The target is a nucleotidyltransferase family protein from Cetobacterium.

Target sequence: MLKKDLYSHRSEILEICENEGIKKLMLFGSTAREESSSISDIDFLVEFKTNKSLFKIIALKHKLEDLLQNNVDLLTPDSLSPYFKNDVLKEAEIFYEA

Starting minibinder sequence: SEPEVQAVERKLRRLARRTVRLVRRAKRLGDDVLLDRILRAFVAAQNHILGAAAAGGLAPADQQRARRVRDRLRDEVVDFAEQ

The structures and the changes in binding described here are all computed predictions; none of them has been measured.

## Variant 1: Arg40His

This mutation replaces a long, positively charged side chain with a smaller aromatic one in the middle of the binder's helix 2. The variant is expected to be a much stronger binder than the starting design. In the start, binder Arg40 forms a salt bridge with target Asp78, and its side chain hydrogen-bonds to the backbone of target Lys52. His40 gives up both contacts. Its side chain instead hydrogen-bonds to the backbone of target Leu54 and packs against that residue. One helical turn earlier, binder Asp36 now also reaches the backbone of Leu54 and rests on target Ser53. A plausible reason is that the shorter, partly apolar histidine suits the leucine better than arginine does. His40 is carried forward in the new baseline.

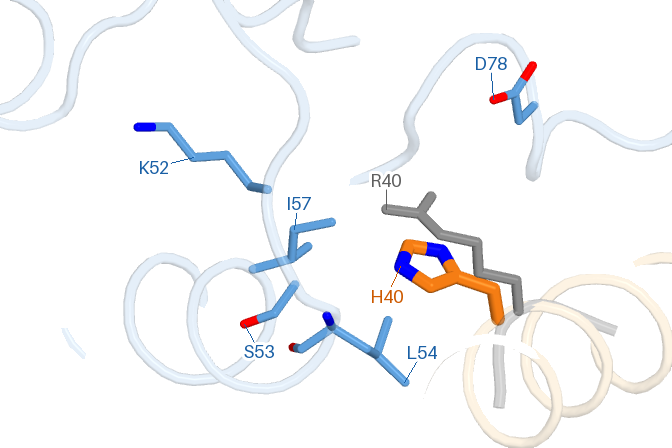
Close-up of Arg40His, with the old side chain in gray, the new one in orange and target residues Lys52, Ser53, Leu54, Ile57 and Asp78 in blue. Dashes in these pictures mark polar contacts in a single prediction; the description keeps to bonds found in a majority of the models.

## Variant 2: Ala52Val

Here a small side chain near the end of helix 2 becomes a bulkier, branched one. Predicted binding is reduced relative to the baseline. Ala52 sits against target Tyr83, and Val52 does the same, so the listed contacts do not account for the loss. The added bulk may simply fit less comfortably against the tyrosine. The baseline keeps Ala52.

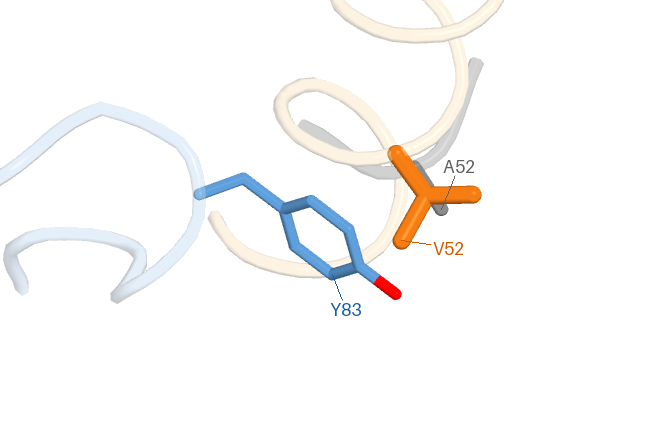
Close-up of Ala52Val beside target Tyr83.

## Variant 3: Glu4Arg

This mutation reverses a charge near the start of the binder's helix 1. Predicted binding is essentially unchanged. Neither Glu4 nor Arg4 makes a lasting contact with the target, and the only difference noted at the interface is some extra packing of binder Arg67 on target Asp73. A residue this far from the partner probably has little influence on binding, even when its charge flips. The baseline stays as it is, with Glu4.

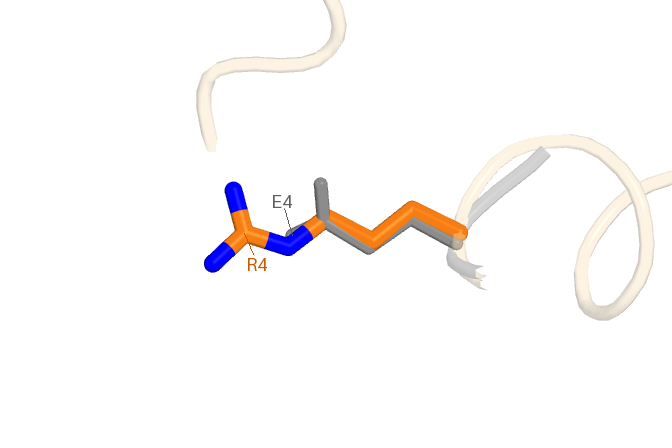
Close-up of Glu4Arg, where no target residue is close enough to be drawn.

## Variant 4: Arg67Tyr

On helix 3, a positively charged side chain is exchanged for a neutral aromatic one. This variant is expected to be a much weaker binder. In the baseline, Arg67 forms salt bridges with three target acids, Asp41, Asp43 and Asp73. With Tyr67 the complex is not modelled with confidence, so no replacement contacts can be read from it. The likely problem is charge: tyrosine has no positive charge to offer three neighboring aspartates. Arg67 remains in the baseline.

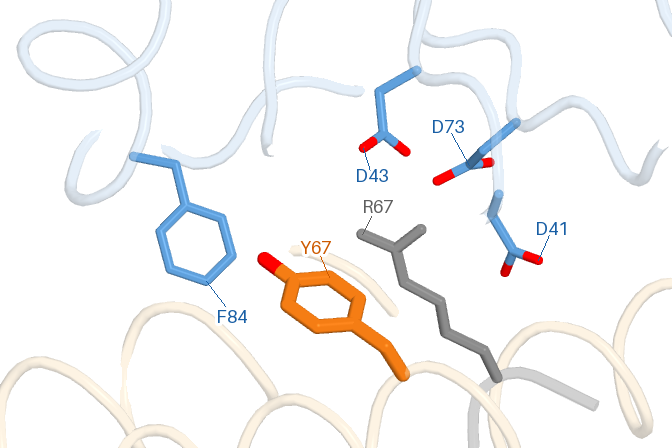
Close-up of Arg67Tyr with target residues Asp41, Asp43, Asp73 and Phe84.

## Variant 5: Leu50Phe and Ala81His

Two mutations arrive together, one enlarging a side chain on helix 2 and the other placing a larger, polar ring near the end of helix 3. Predicted binding is strongly reduced. Leu50 has no lasting target contact in the baseline, whereas Ala81 packs on target Phe55. The model of the double mutant is too uncertain to show where either new side chain settles. Extra size at one or both positions may be poorly tolerated, but the pair cannot be separated. Neither mutation is kept.

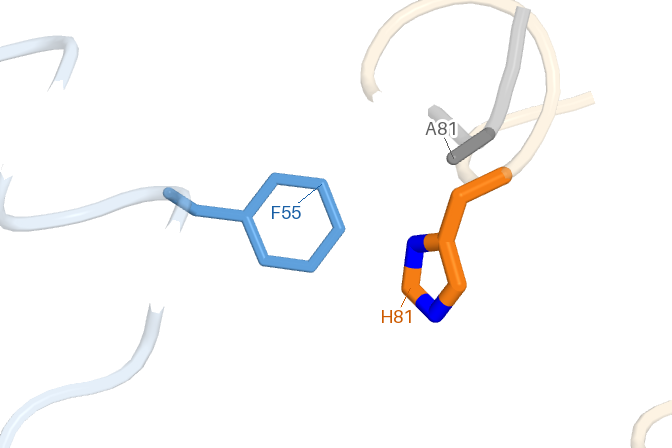
Close-up of Ala81His beside target Phe55.

## Variant 6: Leu35Tyr

Toward the start of helix 2, an aliphatic side chain becomes a larger aromatic one with a hydroxyl group. The variant is expected to be a much weaker binder than the baseline. Leu35 only grazes target Phe55, and Tyr35 has no lasting contact at all. The larger changes are nearby: binder Asp36 loses both Ser53 and the backbone of Leu54, and binder Leu39 comes away from Phe55. Binder Asp71 gains a salt bridge with target Lys61, and binder Arg74 gains packing on Leu54, but these do not appear to compensate. The bulkier ring may disturb its neighbors' contacts. Leu35 stays.

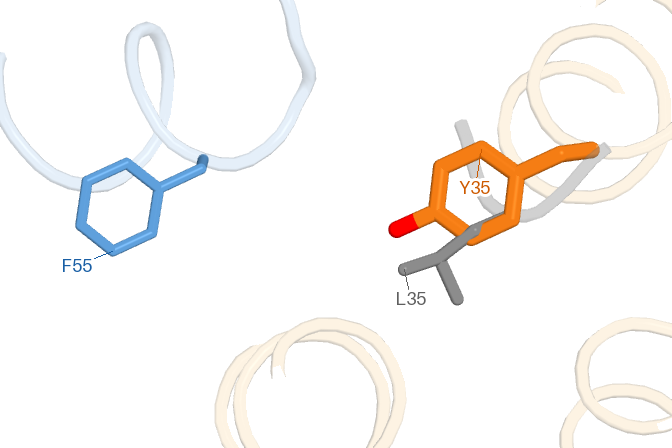
Close-up of Leu35Tyr beside target Phe55.

## Variant 7: Ala54Ser and Val78Thr

Both mutations add a hydroxyl group with little change in size, one near the end of helix 2 and one on helix 3. Predicted binding falls sharply. Ser54 still packs on target Phe84, as Ala54 does, and Thr78 touches target Phe55 as Val78 does, along with Ile58. Elsewhere, binder His40 loses its hydrogen bond to the backbone of Leu54 and shifts onto Ser53. Polar groups against these apolar target side chains may carry a cost, though the model cannot say which mutation matters more. The baseline retains Ala54 and Val78.

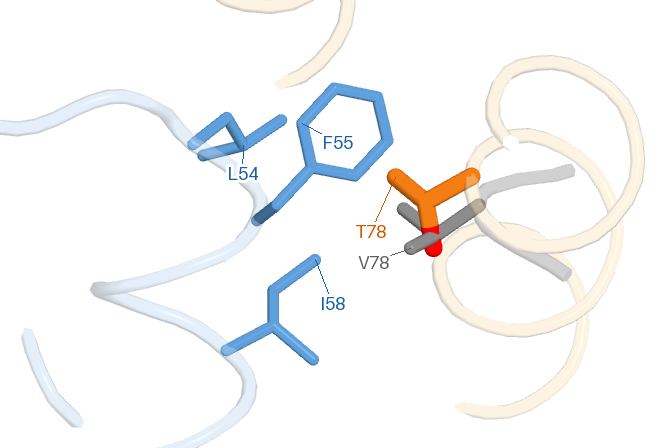
Close-up of Val78Thr with target residues Leu54, Phe55 and Ile58.

## Variant 8: Asp36Glu

This mutation on helix 2 keeps the negative charge and lengthens the side chain by one carbon. It is nonetheless expected to give a much weaker binder. Asp36 packs on target Ser53 and hydrogen-bonds to the backbone of Leu54; Glu36 keeps the first contact and loses the second. Since the charge is the same, the difference probably lies in length, with the shorter acid better suited to this spot. Asp36 stays in the baseline.

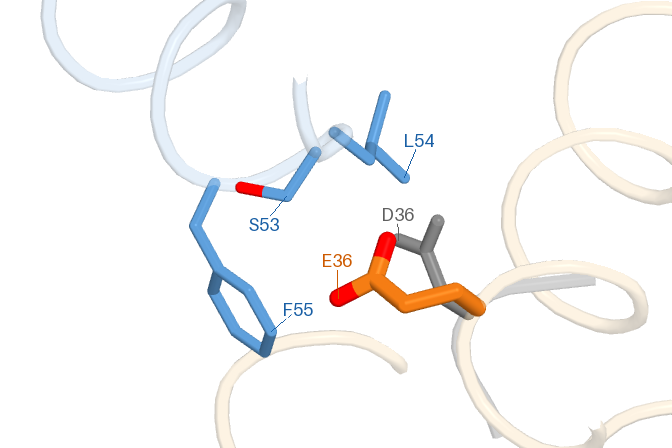
Close-up of Asp36Glu with target residues Ser53, Leu54 and Phe55.

## Variant 9: Glu82Val

Near the end of helix 3, a charged side chain gives way to a shorter, apolar one. Predicted binding is greatly reduced. Glu82 packs on target Phe55, and so does Val82, so the local contact offers no explanation. Binder Asp36, however, loses its contacts with Ser53 and the Leu54 backbone, which may be part of the cost. A new salt bridge from binder Asp71 to target Lys61 and added packing of binder Val78 on Ile58 do not make up for it. Glu82 is retained.

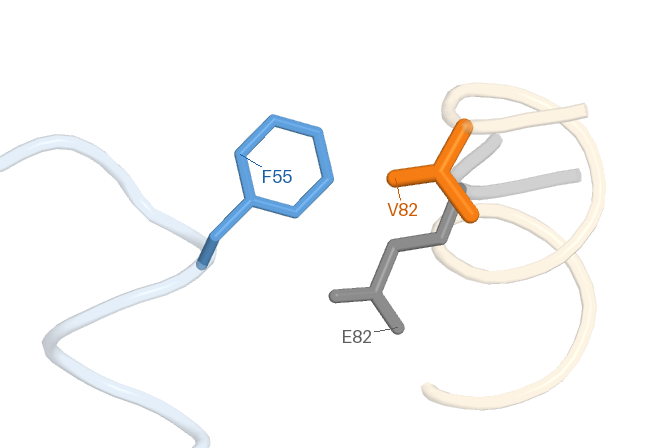
Close-up of Glu82Val beside target Phe55.

## Variant 10: Arg68Lys and Arg74Phe

This pair on helix 3 swaps one arginine for another positively charged residue and a second for a large aromatic one. The variant is expected to be a much weaker binder. In the baseline, Arg68 forms a salt bridge with target Asp41 and packs on Asn71, while Arg74 lies on target Ile58. The new complex is not modelled confidently, so the fate of those contacts is unknown. Lysine keeps the charge at 68, so lost charge there is not an obvious cause, and the pair leaves the blame unassigned. Both arginines stay.

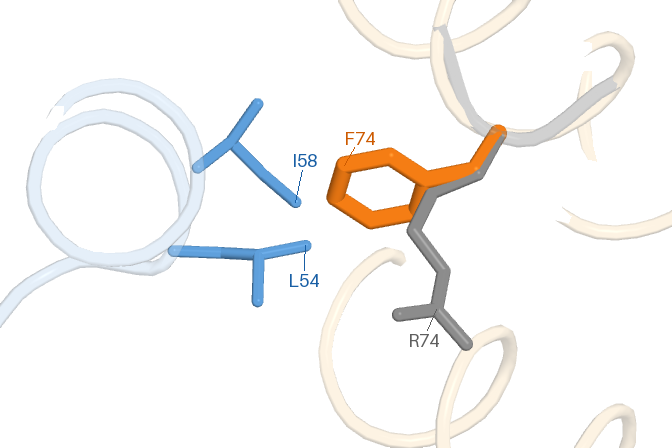
Close-up of Arg74Phe, laid onto the earlier design's pose, with target residues Leu54 and Ile58.

## Variant 11: Gly51Tyr

The smallest residue is replaced by one of the largest near the end of helix 2. Predicted binding drops by a large margin. Gly51 only brushes target Ser81, Tyr83 and Phe84, whereas Tyr51 packs on target Leu75, Phe84 and Val88. Those new contacts come with losses: binder Ala52 and Ala55 both leave Tyr83, Ala55 moving to Phe84, and binder Asp36 leaves Ser53. The large ring probably displaces packing that a glycine allows. Gly51 remains.

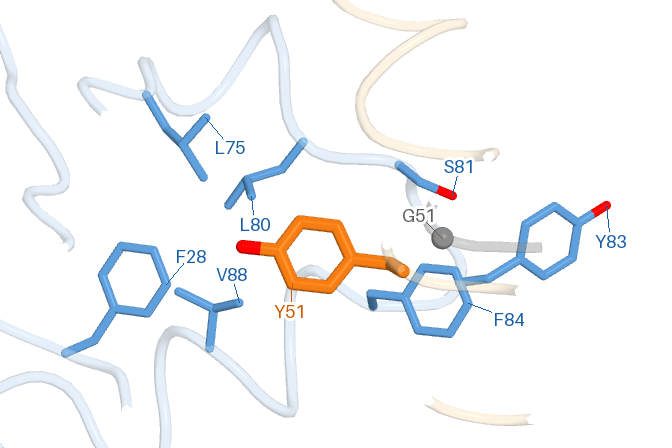
Close-up of Gly51Tyr with target residues Phe28, Leu75, Leu80, Ser81, Tyr83, Phe84 and Val88.

## Variant 12: Arg67Tyr and Glu82Trp

The tyrosine at position 67 returns, this time with a large aromatic residue at position 82. The double mutant is expected to bind far more weakly than the baseline. Again the complex cannot be placed with confidence, so neither new side chain has contacts to interpret. Losing the positive charge that faces Asp41, Asp43 and Asp73 is a likely contributor, as Arg67Tyr alone is also predicted to be harmful. What Trp82 does by itself remains open. The baseline keeps Arg67 and Glu82.

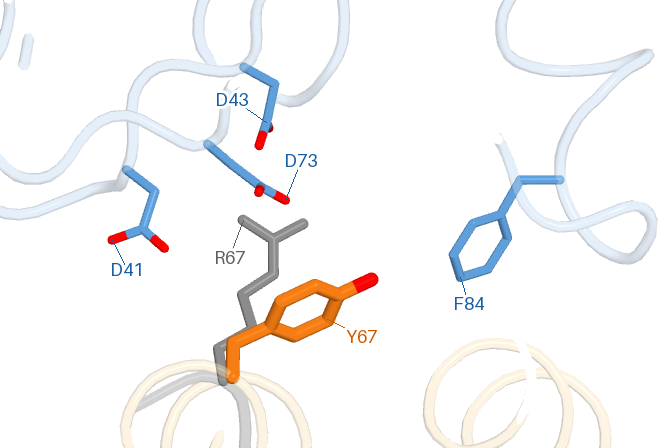
Close-up of Arg67Tyr, laid onto the earlier design's pose, with target residues Asp41, Asp43, Asp73 and Phe84.

## Variant 13: Glu82Lys

Position 82 now changes from a negative to a positive charge while keeping a long side chain. Predicted binding is improved. Lys82 packs on target Phe55 just as Glu82 does, so the contacts do not reveal the source of the gain. A positive charge may be more welcome near a target surface rich in acids, but that is only an inference. Lys82 joins His40 in the new baseline.

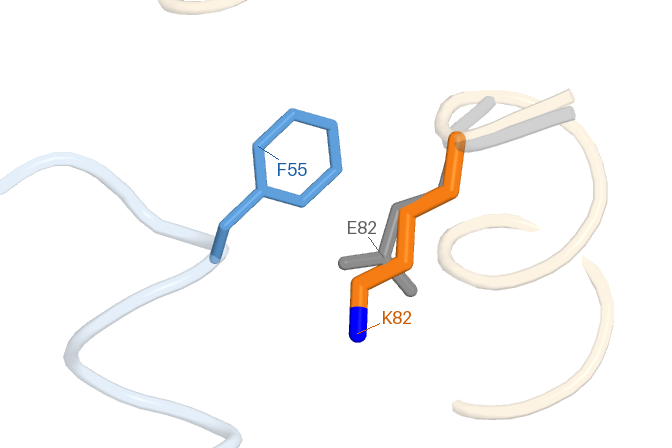
Close-up of Glu82Lys beside target Phe55.

## Variant 14: Ala55Phe and Arg74Leu

One mutation puts a large aromatic side chain near the end of helix 2; the other replaces a charged residue with an aliphatic one on helix 3. Together they are expected to make a stronger binder. Binder Phe55 packs on target Tyr83, as Ala55 does, and Leu74 packs on target Ile58, as Arg74 does. Binder Gln64 loses a hydrogen bond to target Asp41, and binder Asp71 now lies near the like charge of target Glu65 rather than Asp73. More apolar surface at the two sites may explain the gain, but their shares cannot be separated. Both mutations enter the baseline.

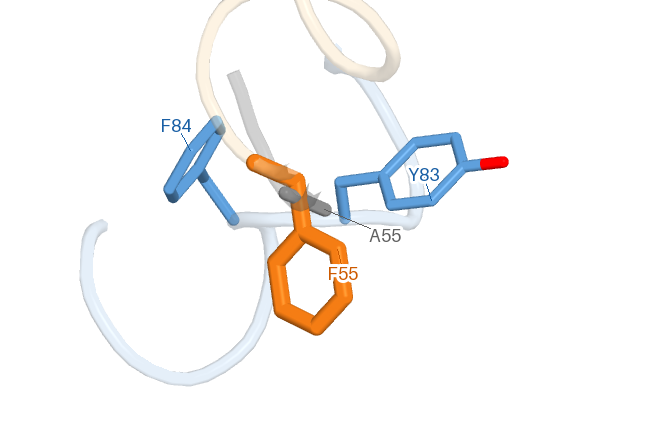
Close-up of Ala55Phe with target residues Tyr83 and Phe84.

## Variant 15: Ala54Glu and Arg68Met

This pair introduces a negative charge on helix 2 and removes a positive one from helix 3. Predicted binding is reduced. Glu54 still packs on target Phe84, but Met68 has no lasting contact, so the salt bridge with Asp41 and the packing on Asn71 disappear. Binder Arg67 also loses its salt bridge with Asp43. Less positive charge facing the target's aspartates probably hurts, although Glu54 may contribute too. The baseline keeps Ala54 and Arg68.

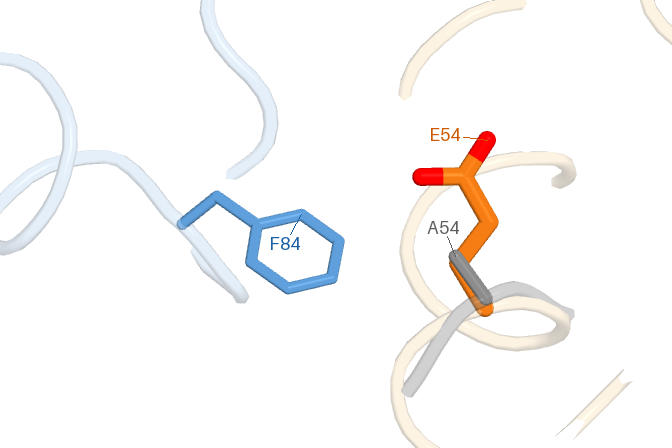
Close-up of Ala54Glu beside target Phe84.

## Variant 16: Phe55Tyr

This mutation adds a hydroxyl group to the binder's aromatic residue at position 55. Predicted binding is about the same. Tyr55 packs on target Tyr83, just as Phe55 does. Both side chains are large and aromatic, which may be why the hydroxyl makes little difference. The baseline stays with Phe55.

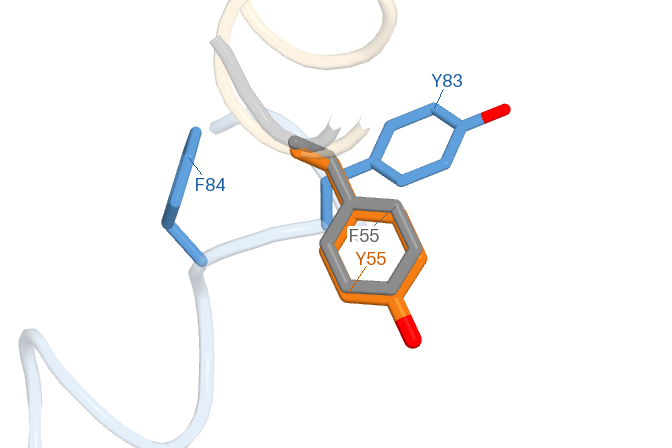
Close-up of Phe55Tyr with target residues Tyr83 and Phe84.

## The final design

The best design overall carries Arg40His, Ala55Phe, Arg74Leu and Glu82Lys, and is expected to be a much stronger binder than the start.

Final binder sequence: SEPEVQAVERKLRRLARRTVRLVRRAKRLGDDVLLDRILHAFVAAQNHILGAAAFGGLAPADQQRARRVRDRLLDEVVDFAKQ

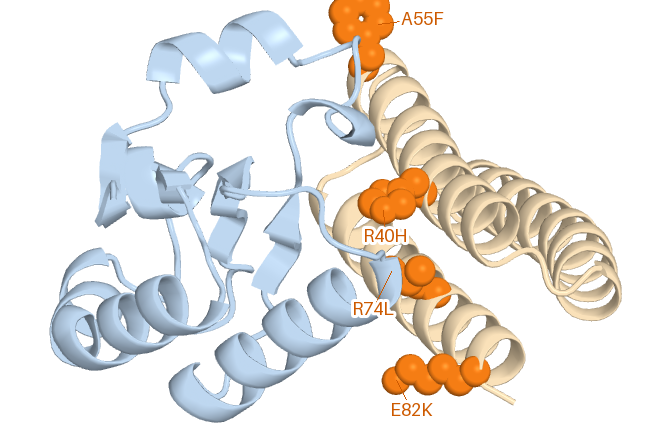
The whole final complex, with the target in pale blue, the binder in pale orange and the side chains that differ from the start as orange spheres.

## What this target wants from a binder

The predictions favor a positive charge facing target Asp41, Asp43 and Asp73. Arg67 is the clearest case, since tyrosine there is costly even alone. Arg68 also appears useful, but its replacements were only tried alongside other mutations.

On helix 2, they favor histidine over arginine at position 40, against target Leu54, and aspartate rather than the longer glutamate at 36. Leu35 is best left alone, as tyrosine there goes with the loss of neighboring contacts.

Around target Tyr83 and Phe84, size matters position by position. Gly51 and Ala52 are predicted to do best when small, while position 55 accepts either phenylalanine or tyrosine. Phenylalanine there arrived with Leu74, so the benefit belongs to the pair. Leucine at 74 is compatible with packing on target Ile58; phenylalanine at 74 appeared only in a poor pair and remains unresolved.

Beside target Phe55, lysine is preferred to glutamate at position 82, and valine is disfavored. Keeping Ala54, Val78 and Ala81 is the cautious choice, because their replacements did poorly, though always in pairs. Position 4, away from the interface, seems free to vary.

The main things to avoid are losing the positive charge at 67, adding bulk at 51 or 52, and assuming that a preserved contact means preserved binding.